A minibinder against a DUF768 domain-containing protein

The surface that this binder covers, on a DUF768 domain-containing protein from Alphaproteobacteria, is mostly helical. A pair of exposed phenylalanines lies between arginines on one side and an acidic stretch, running into a short loop, on the other. The binder, 83 residues long, lays its first and fourth helices across it. Every structure and outcome here is computed, and none rests on a binding measurement.

Target sequence: MDVHTTKFITDWTTEHAPPGAVRDRRVEASRLAARLLNHGATKGLEREDIEEAIGADLEFYMFQAISKAMKQHNGMSDRALRDTPRLRGTLHLSI

Starting binder: SRRRLLLRMIRGLKAAEIKNADREIAEIMRIERRVREADDDDLDELIDELIAAARRLKRKVSGDDADSVQYFIDWLEAMRRRR

Predicted structure:
């Protein structure tokens, strides 16, 4: 269990999971899994290395990650509106 | 191998951390232990038991948990049919 490999996979997946509603989570899970496999191959990682690091089937992992990203996206919308800098680039006081 | 694929699917379901169904999850984990020890020729029977246990689990859950359980069921049925 390589801690660096596990972190790489979890960080990559969080970054690349689609941030909104998807038409078919299973199709997207397969696509995301294929993208990670292609990227991992450039680093010498095979599917077995990835599944050993996450301890699970890759497509099922991606299916669950897509569901989690959808929930985080919805929750972030409310927080982001509260904490987002407002219209700083618009100066209405200059006539 | 079919055994390795099956074990990774079961561990993926456990990783979903499904709540309010501890008895049903425990039943699946008991079947997982048998999958580790079974002869390859007995795996079809264990897959059938997993499907039945997962259908009982599905009745207890909703939302994303139900979707994860349905994914698990569909995968098991596909694996069962390949042979």

On the binder's helix 1, R4 and R8 reach the target's E48 and E51, R11 lies against target G55, and M9 and L13 rest on target F60. The backbone of binder G12 hydrogen-bonds to target Q64. On helix 4, Y71 and F72 also meet F60, while D64 and D67 pair with the target's R25, and D74 with its R26. Each mutant is compared with the parent, meaning the best design up to that point, and all substitutions are in the binder.

D74S, on helix 4, gives a predicted loss. The aspartate forms a salt bridge with target R26, whereas the serine makes only a hydrogen bond to it. A short, neutral hydroxyl is probably a poor replacement for a carboxylate opposite an arginine.

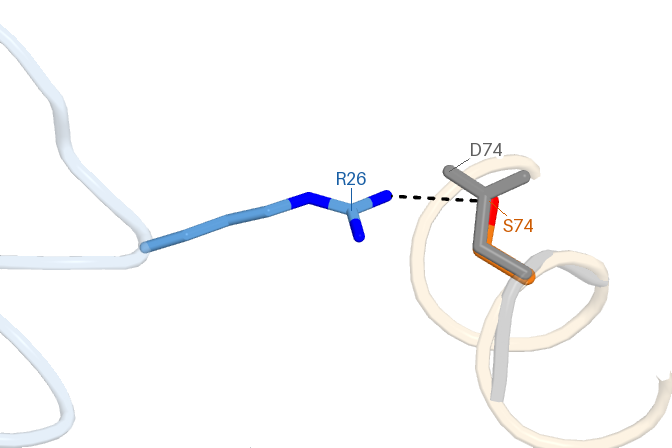
D74S beside target R26, with the old side chain gray, the new one orange and target residues blue, as in all the close-ups. These views use one predicted model apiece and draw its polar contacts as dashes; only those that persist from model to model count as bonds in the text.

L13H, on helix 1, ranks far lower. The leucine lies against target F60, and with histidine the complex has no reliable predicted arrangement, so there are no new contacts to read. A rigid, polar ring may fit badly where an aliphatic chain sits.

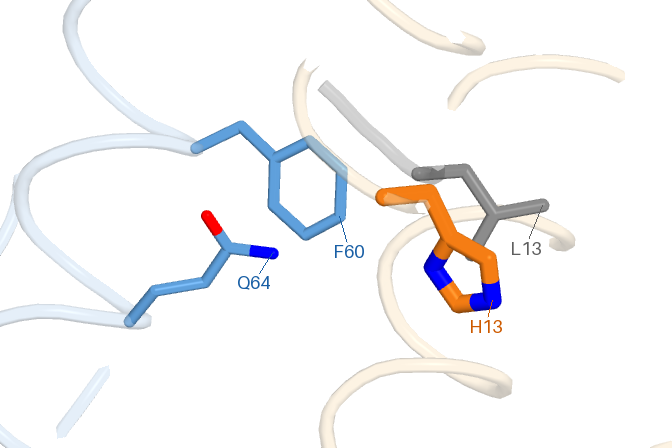
L13H with target F60 and Q64.

Combining M9Y, Q70N and Y71H brings a large predicted loss, and the binder cannot be placed with confidence. In the parent, M9 touches target D57 and F60, Y71 lies across R26, F60 and F63, and Q70 only grazes R26. Both helices have their contact with F60 altered at once, so the blame cannot be assigned to one substitution.

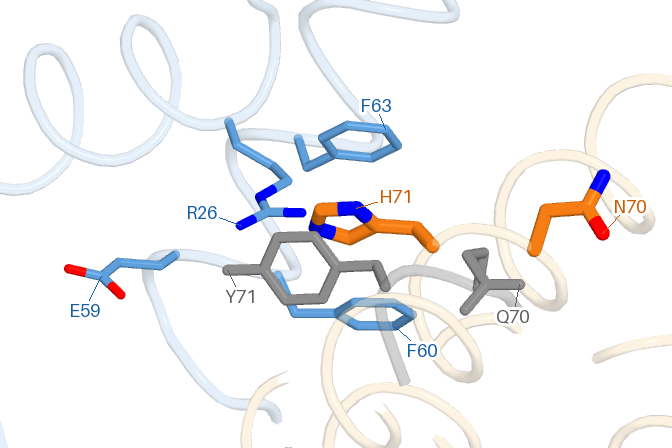
Y71H and Q70N with target R26, E59, F60 and F63.

Y71W on its own ranks far below the parent. Tryptophan keeps the tyrosine's contacts with target R26, F60 and F63 and adds E59, while binder R8 picks up a salt bridge to target E52 and binder D64 settles against R25. These contacts do not explain the loss. The site may suit the size and hydroxyl of tyrosine better than the wider indole.

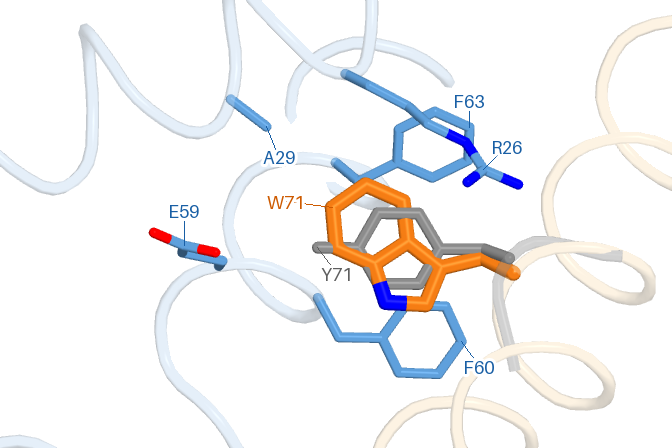
Y71W with target R26, A29, E59, F60 and F63.

D64T, on helix 4, is a predicted gain and enters the parent. The aspartate pairs with target R25 and touches S67 and K71, but the threonine keeps only the contact with S67. Why that helps is not evident from the contacts. Binder D67 also pairs with R25, so another carboxylate close by may be redundant.

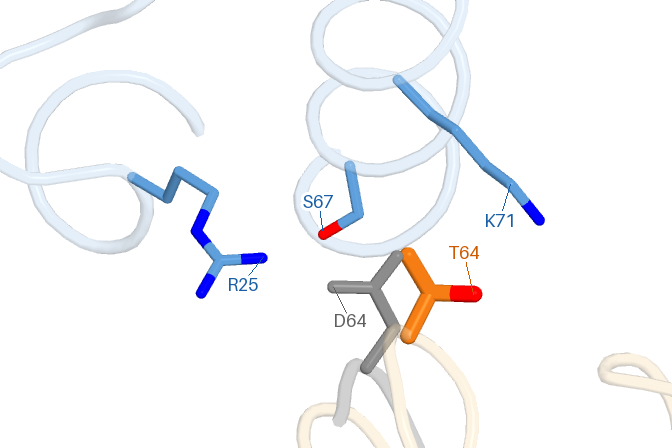
D64T with target R25, S67 and K71.

With A16M, the ranking is essentially unchanged. The alanine, on helix 1, hardly reaches target Q64, and the longer methionine lies against it. Nonpolar contact with this polar side chain seems to be worth little, and the parent keeps its alanine.

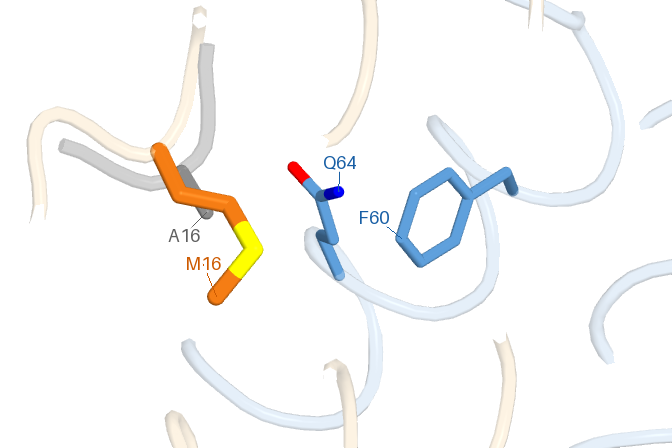
A16M with target F60 and Q64.

The mutant carrying G12M, A16L and Y71V ranks far lower, and its position on the target is uncertain. It puts a long side chain where the G12 backbone approaches target Q64, enlarges A16 next to the same glutamine, and removes the ring that covers R26, F60 and F63. Crowding on helix 1 and a gap under helix 4 are both plausible, but this mutant cannot separate them.

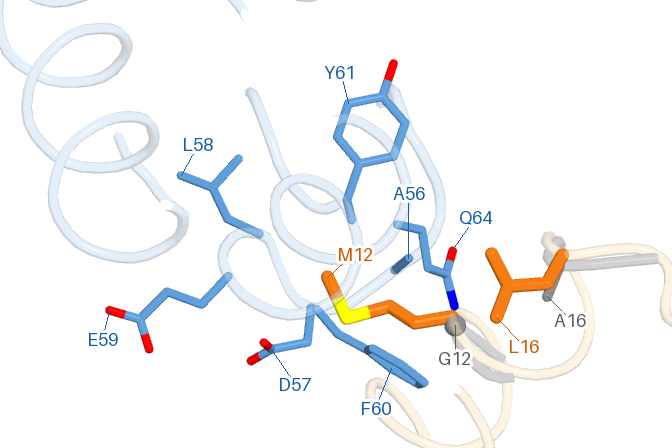
G12M and A16L, overlaid on the parent's pose, with target A56, D57, L58, E59, F60, Y61 and Q64.

Together, L13M, A16T and D74S produce a predicted loss. Methionine preserves the leucine's contact with target F60, and threonine makes firmer contact with Q64 than alanine does, but the serine gives up the salt bridge to R26 and scarcely touches it. Since D74S alone also ranks lower, it is the likeliest cause, though the other substitutions may contribute.

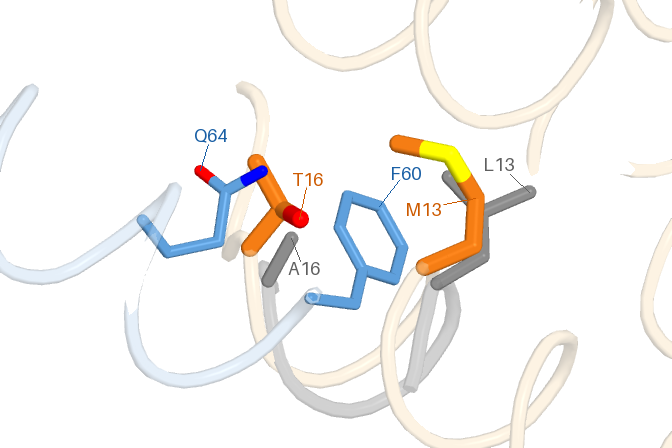
L13M and A16T with target F60 and Q64.

A15G ranks higher and is carried forward alongside D64T. The alanine, on helix 1, has no consistent contact with the target, and the glycine only brushes Q64, which is too little to explain the gain. Glycine usually costs helix stability, but here it might let the backbone adjust to the target.

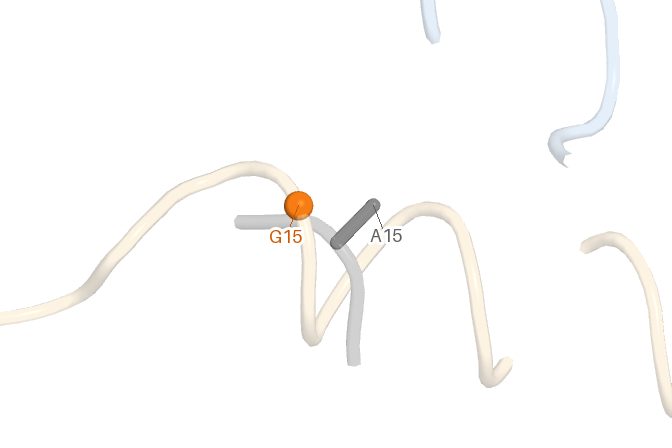
A15G, with no target residue near enough to be drawn.

For R8I, S68M and Y71E together, the predicted loss is large, and no dependable binding mode emerges. The parent's R8 forms salt bridges with target E48, E51 and E52, lies along E51, A56 and D57, and shares a backbone hydrogen bond with D57. S68 sits just at the edge of contact with F60, F63 and Q64. Replacing Y71 with a carboxylate beside the phenylalanines looks unfavorable, although its effect is not isolated.

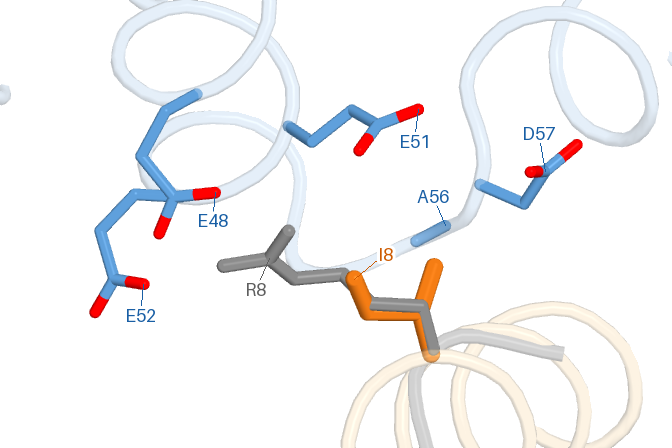
R8I, overlaid on the parent's pose, with target E48, E51, E52, A56 and D57.

R8L alone leaves the ranking about where it is. The arginine's salt bridges all go, as does the one from binder R4 to target E48, yet leucine still lies against E51, A56 and D57, and the backbone hydrogen bond to D57 survives. The useful part of the arginine may therefore be its aliphatic stem. The parent retains R8.

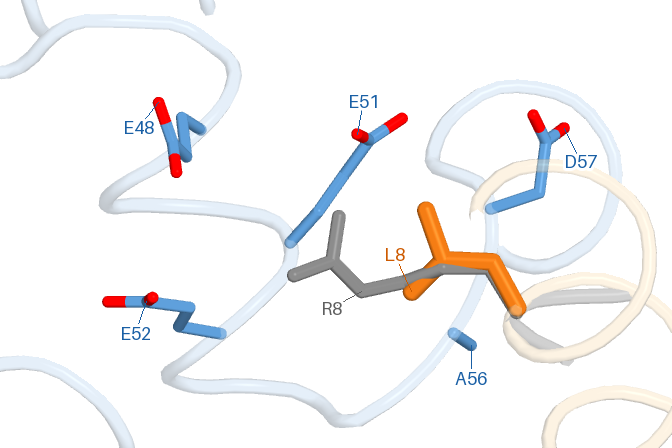
R8L with target E48, E51, E52, A56 and D57.

R8A, at the same position, ranks lower. Alanine keeps the backbone hydrogen bond and side-chain contact with target D57, but it loses the salt bridges, no longer reaches E51 or A56, and the binder shifts. Read with the leucine result, this suggests that position 8 needs enough bulk to cover that patch more than it needs a charge.

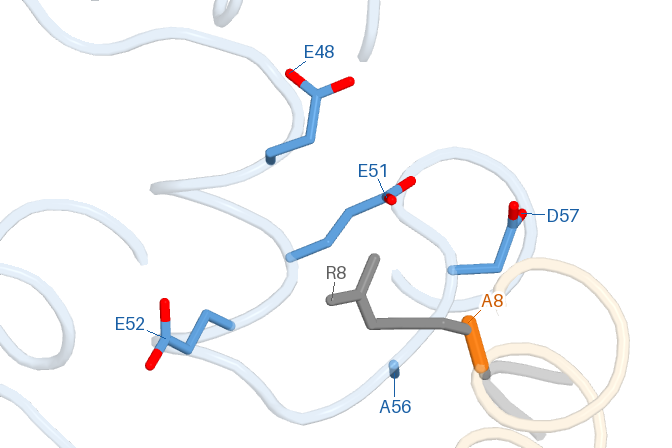
R8A with target E48, E51, E52, A56 and D57.

L13Q makes no appreciable predicted difference and is not adopted. Glutamine rests on target F60 as leucine does, and binder S68 gains a hydrogen bond to target Q64. Polarity alone is thus unlikely to explain the histidine result. Leucine, methionine and glutamine all keep the F60 contact, perhaps because an open chain can adapt where a ring cannot.

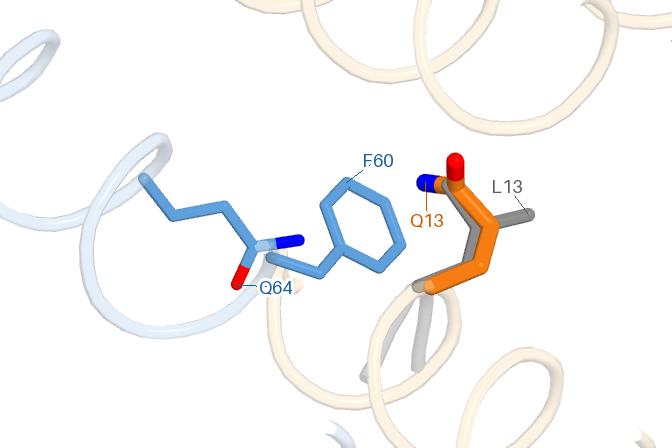
L13Q with target F60 and Q64.

A large predicted loss follows M9K. Like methionine, lysine touches target D57 and F60, and it adds a salt bridge to D57. However, the binder moves: R8 loses its pairing with target E48 and its contact with A56, and the G12 backbone lets go of Q64. The new ion pair apparently cannot pay for bringing a charge next to F60 and displacing helix 1.

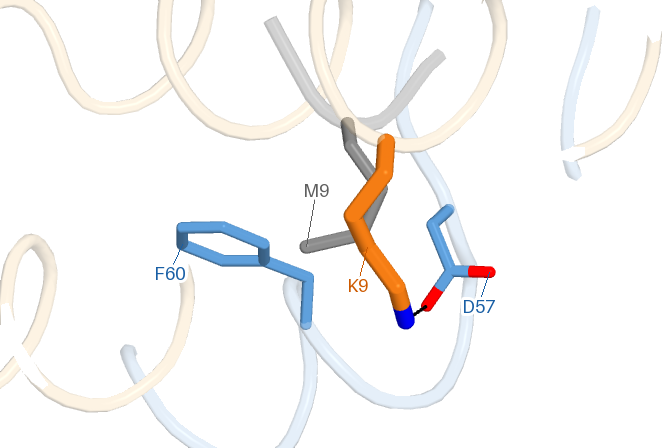
M9K with target D57 and F60.

Q70R ranks level with the parent, which keeps its glutamine. Either side chain makes only glancing contact with target R26. Even a positive charge near that arginine is tolerated, presumably because this helix 4 position lies at the rim and can point toward solvent.

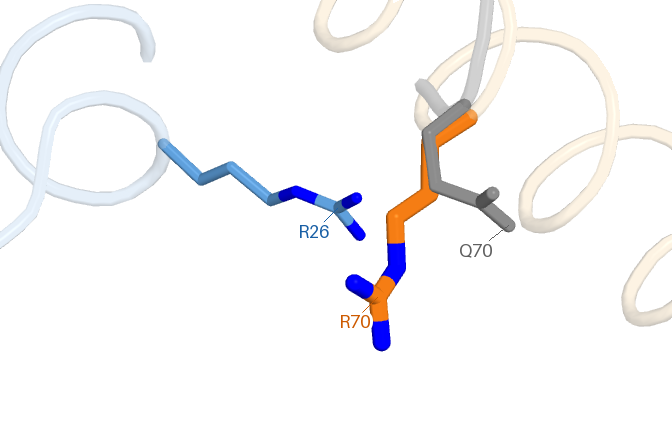
Q70R with target R26.

G12A drops the binder far down the ranking. The alanine meets target F60, and the backbone hydrogen bond to Q64 disappears. On helix 4, T64 leaves target S67 and F72 leaves F60, although binder D65 finds a salt bridge with target K71. The helix seems to pass so close to the target here that even a methyl group acts as a wedge, which would also fit the loss in the mutant containing G12M.

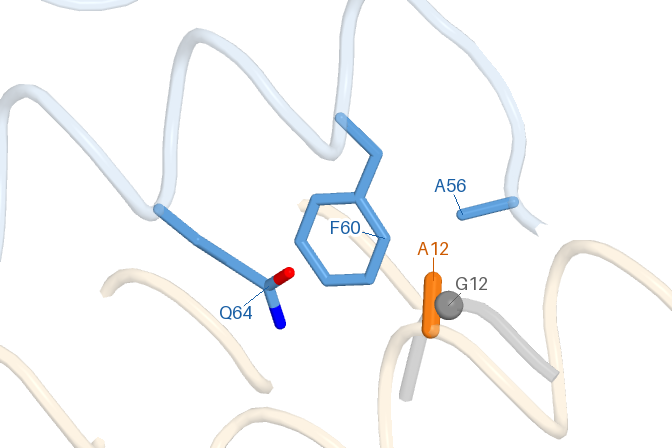
G12A with target A56, F60 and Q64.

Y71P is a large predicted loss, with no trustworthy placement of the binder. Proline removes the aromatic ring that spans target R26, F60 and F63. It also lacks the amide hydrogen needed within a helix, so it may distort helix 4 as well.

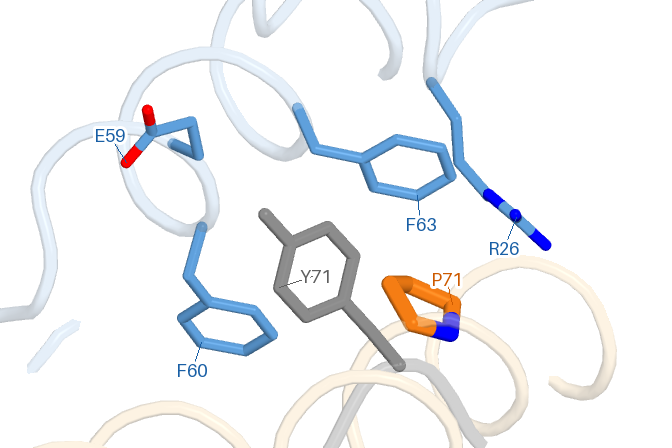
Y71P with target R26, E59, F60 and F63.

The combination of R2T, R8L and S68I ranks higher and becomes the parent. Position 2 stays clear of the target with either residue. L8 covers target E51, A56 and D57 without the arginine's salt bridges or the backbone hydrogen bond, while binder R4 now pairs with E51 and R11 with E52, also lying against G55. I68 packs against F60 and Q64, which the serine hardly reaches. Because R8L alone is neutral, this added nonpolar contact is an attractive explanation, but S68I is not tested separately and the gain belongs to the set.

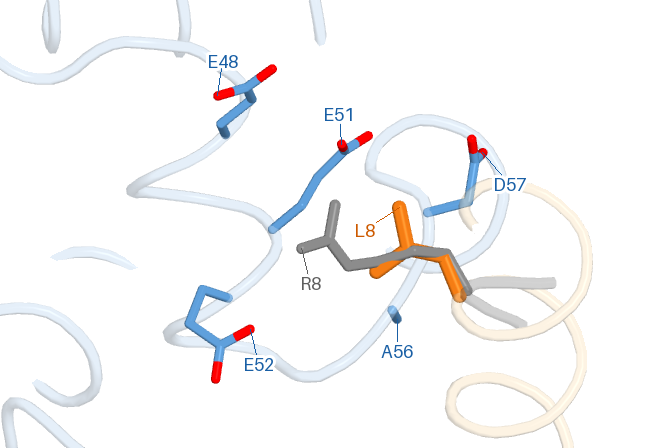
R8L with target E48, E51, E52, A56 and D57.

R3K, E17G and E32H together yield neither a predicted gain nor a loss, and the parent stands. They lie on helix 1, in a loop and on helix 2, respectively, and none holds a lasting contact with the target before or after substitution.

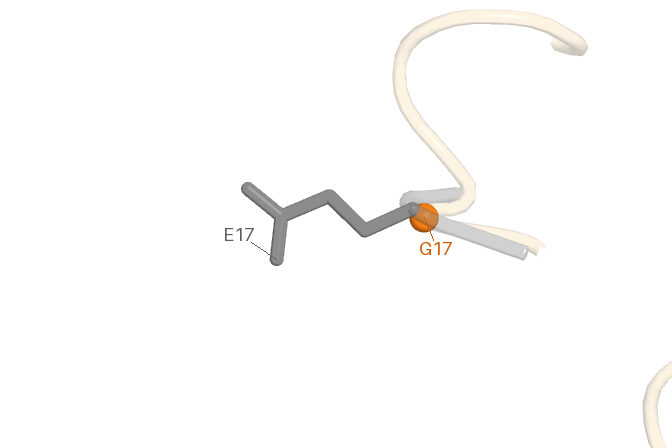
E17G, with no target residue close enough to be shown.

The best design overall carries R2T, R8L, A15G, D64T and S68I. It ranks far above the starting binder, and its interface is predicted with confidence.

Final binder: STRRLLLLMIRGLKGAEIKNADREIAEIMRIERRVREADDDDLDELIDELIAAARRLKRKVSGTDADIVQYFIDWLEAMRRRR

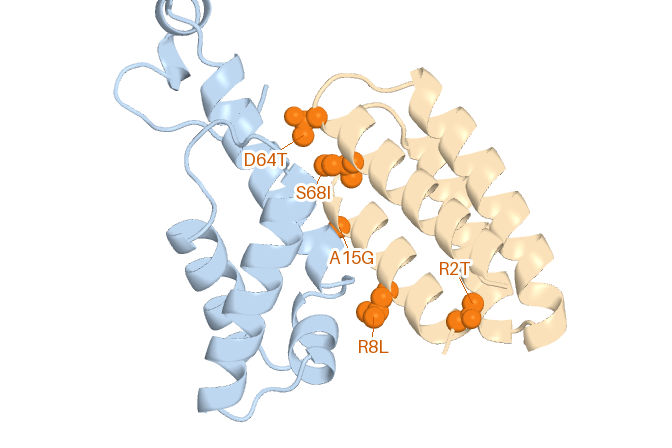
The final complex, with the target pale blue, the binder pale orange and side chains that differ from the start as orange spheres.

The predictions favor a binder that surrounds the target's F60 with uncharged side chains, supplied here by M9, L13, I68, Y71 and F72. Position 71 is best left as tyrosine, reaching across to target F63 and R26, since every mutant that replaces it ranks far lower. Position 12 favors glycine, which lets the backbone hydrogen-bond to target G55 and Q64. Position 13 accepts leucine or glutamine, and position 8 needs a side chain large enough to cover E51 and A56, with leucine serving as well as arginine.

Around that center, the favored design sets D67 and D74 against the target's R25 and R26, and R4 and R11 against its E51 and E52. The predictions also prefer threonine to aspartate at 64 and glycine to alanine at 15, for reasons the contacts leave open. They argue against lysine at 9, added bulk at 12, histidine at 13, alanine at 8 and removal of the carboxylate at 74. On this surface, an extra salt bridge is not expected to make up for disturbing the close fit around F60.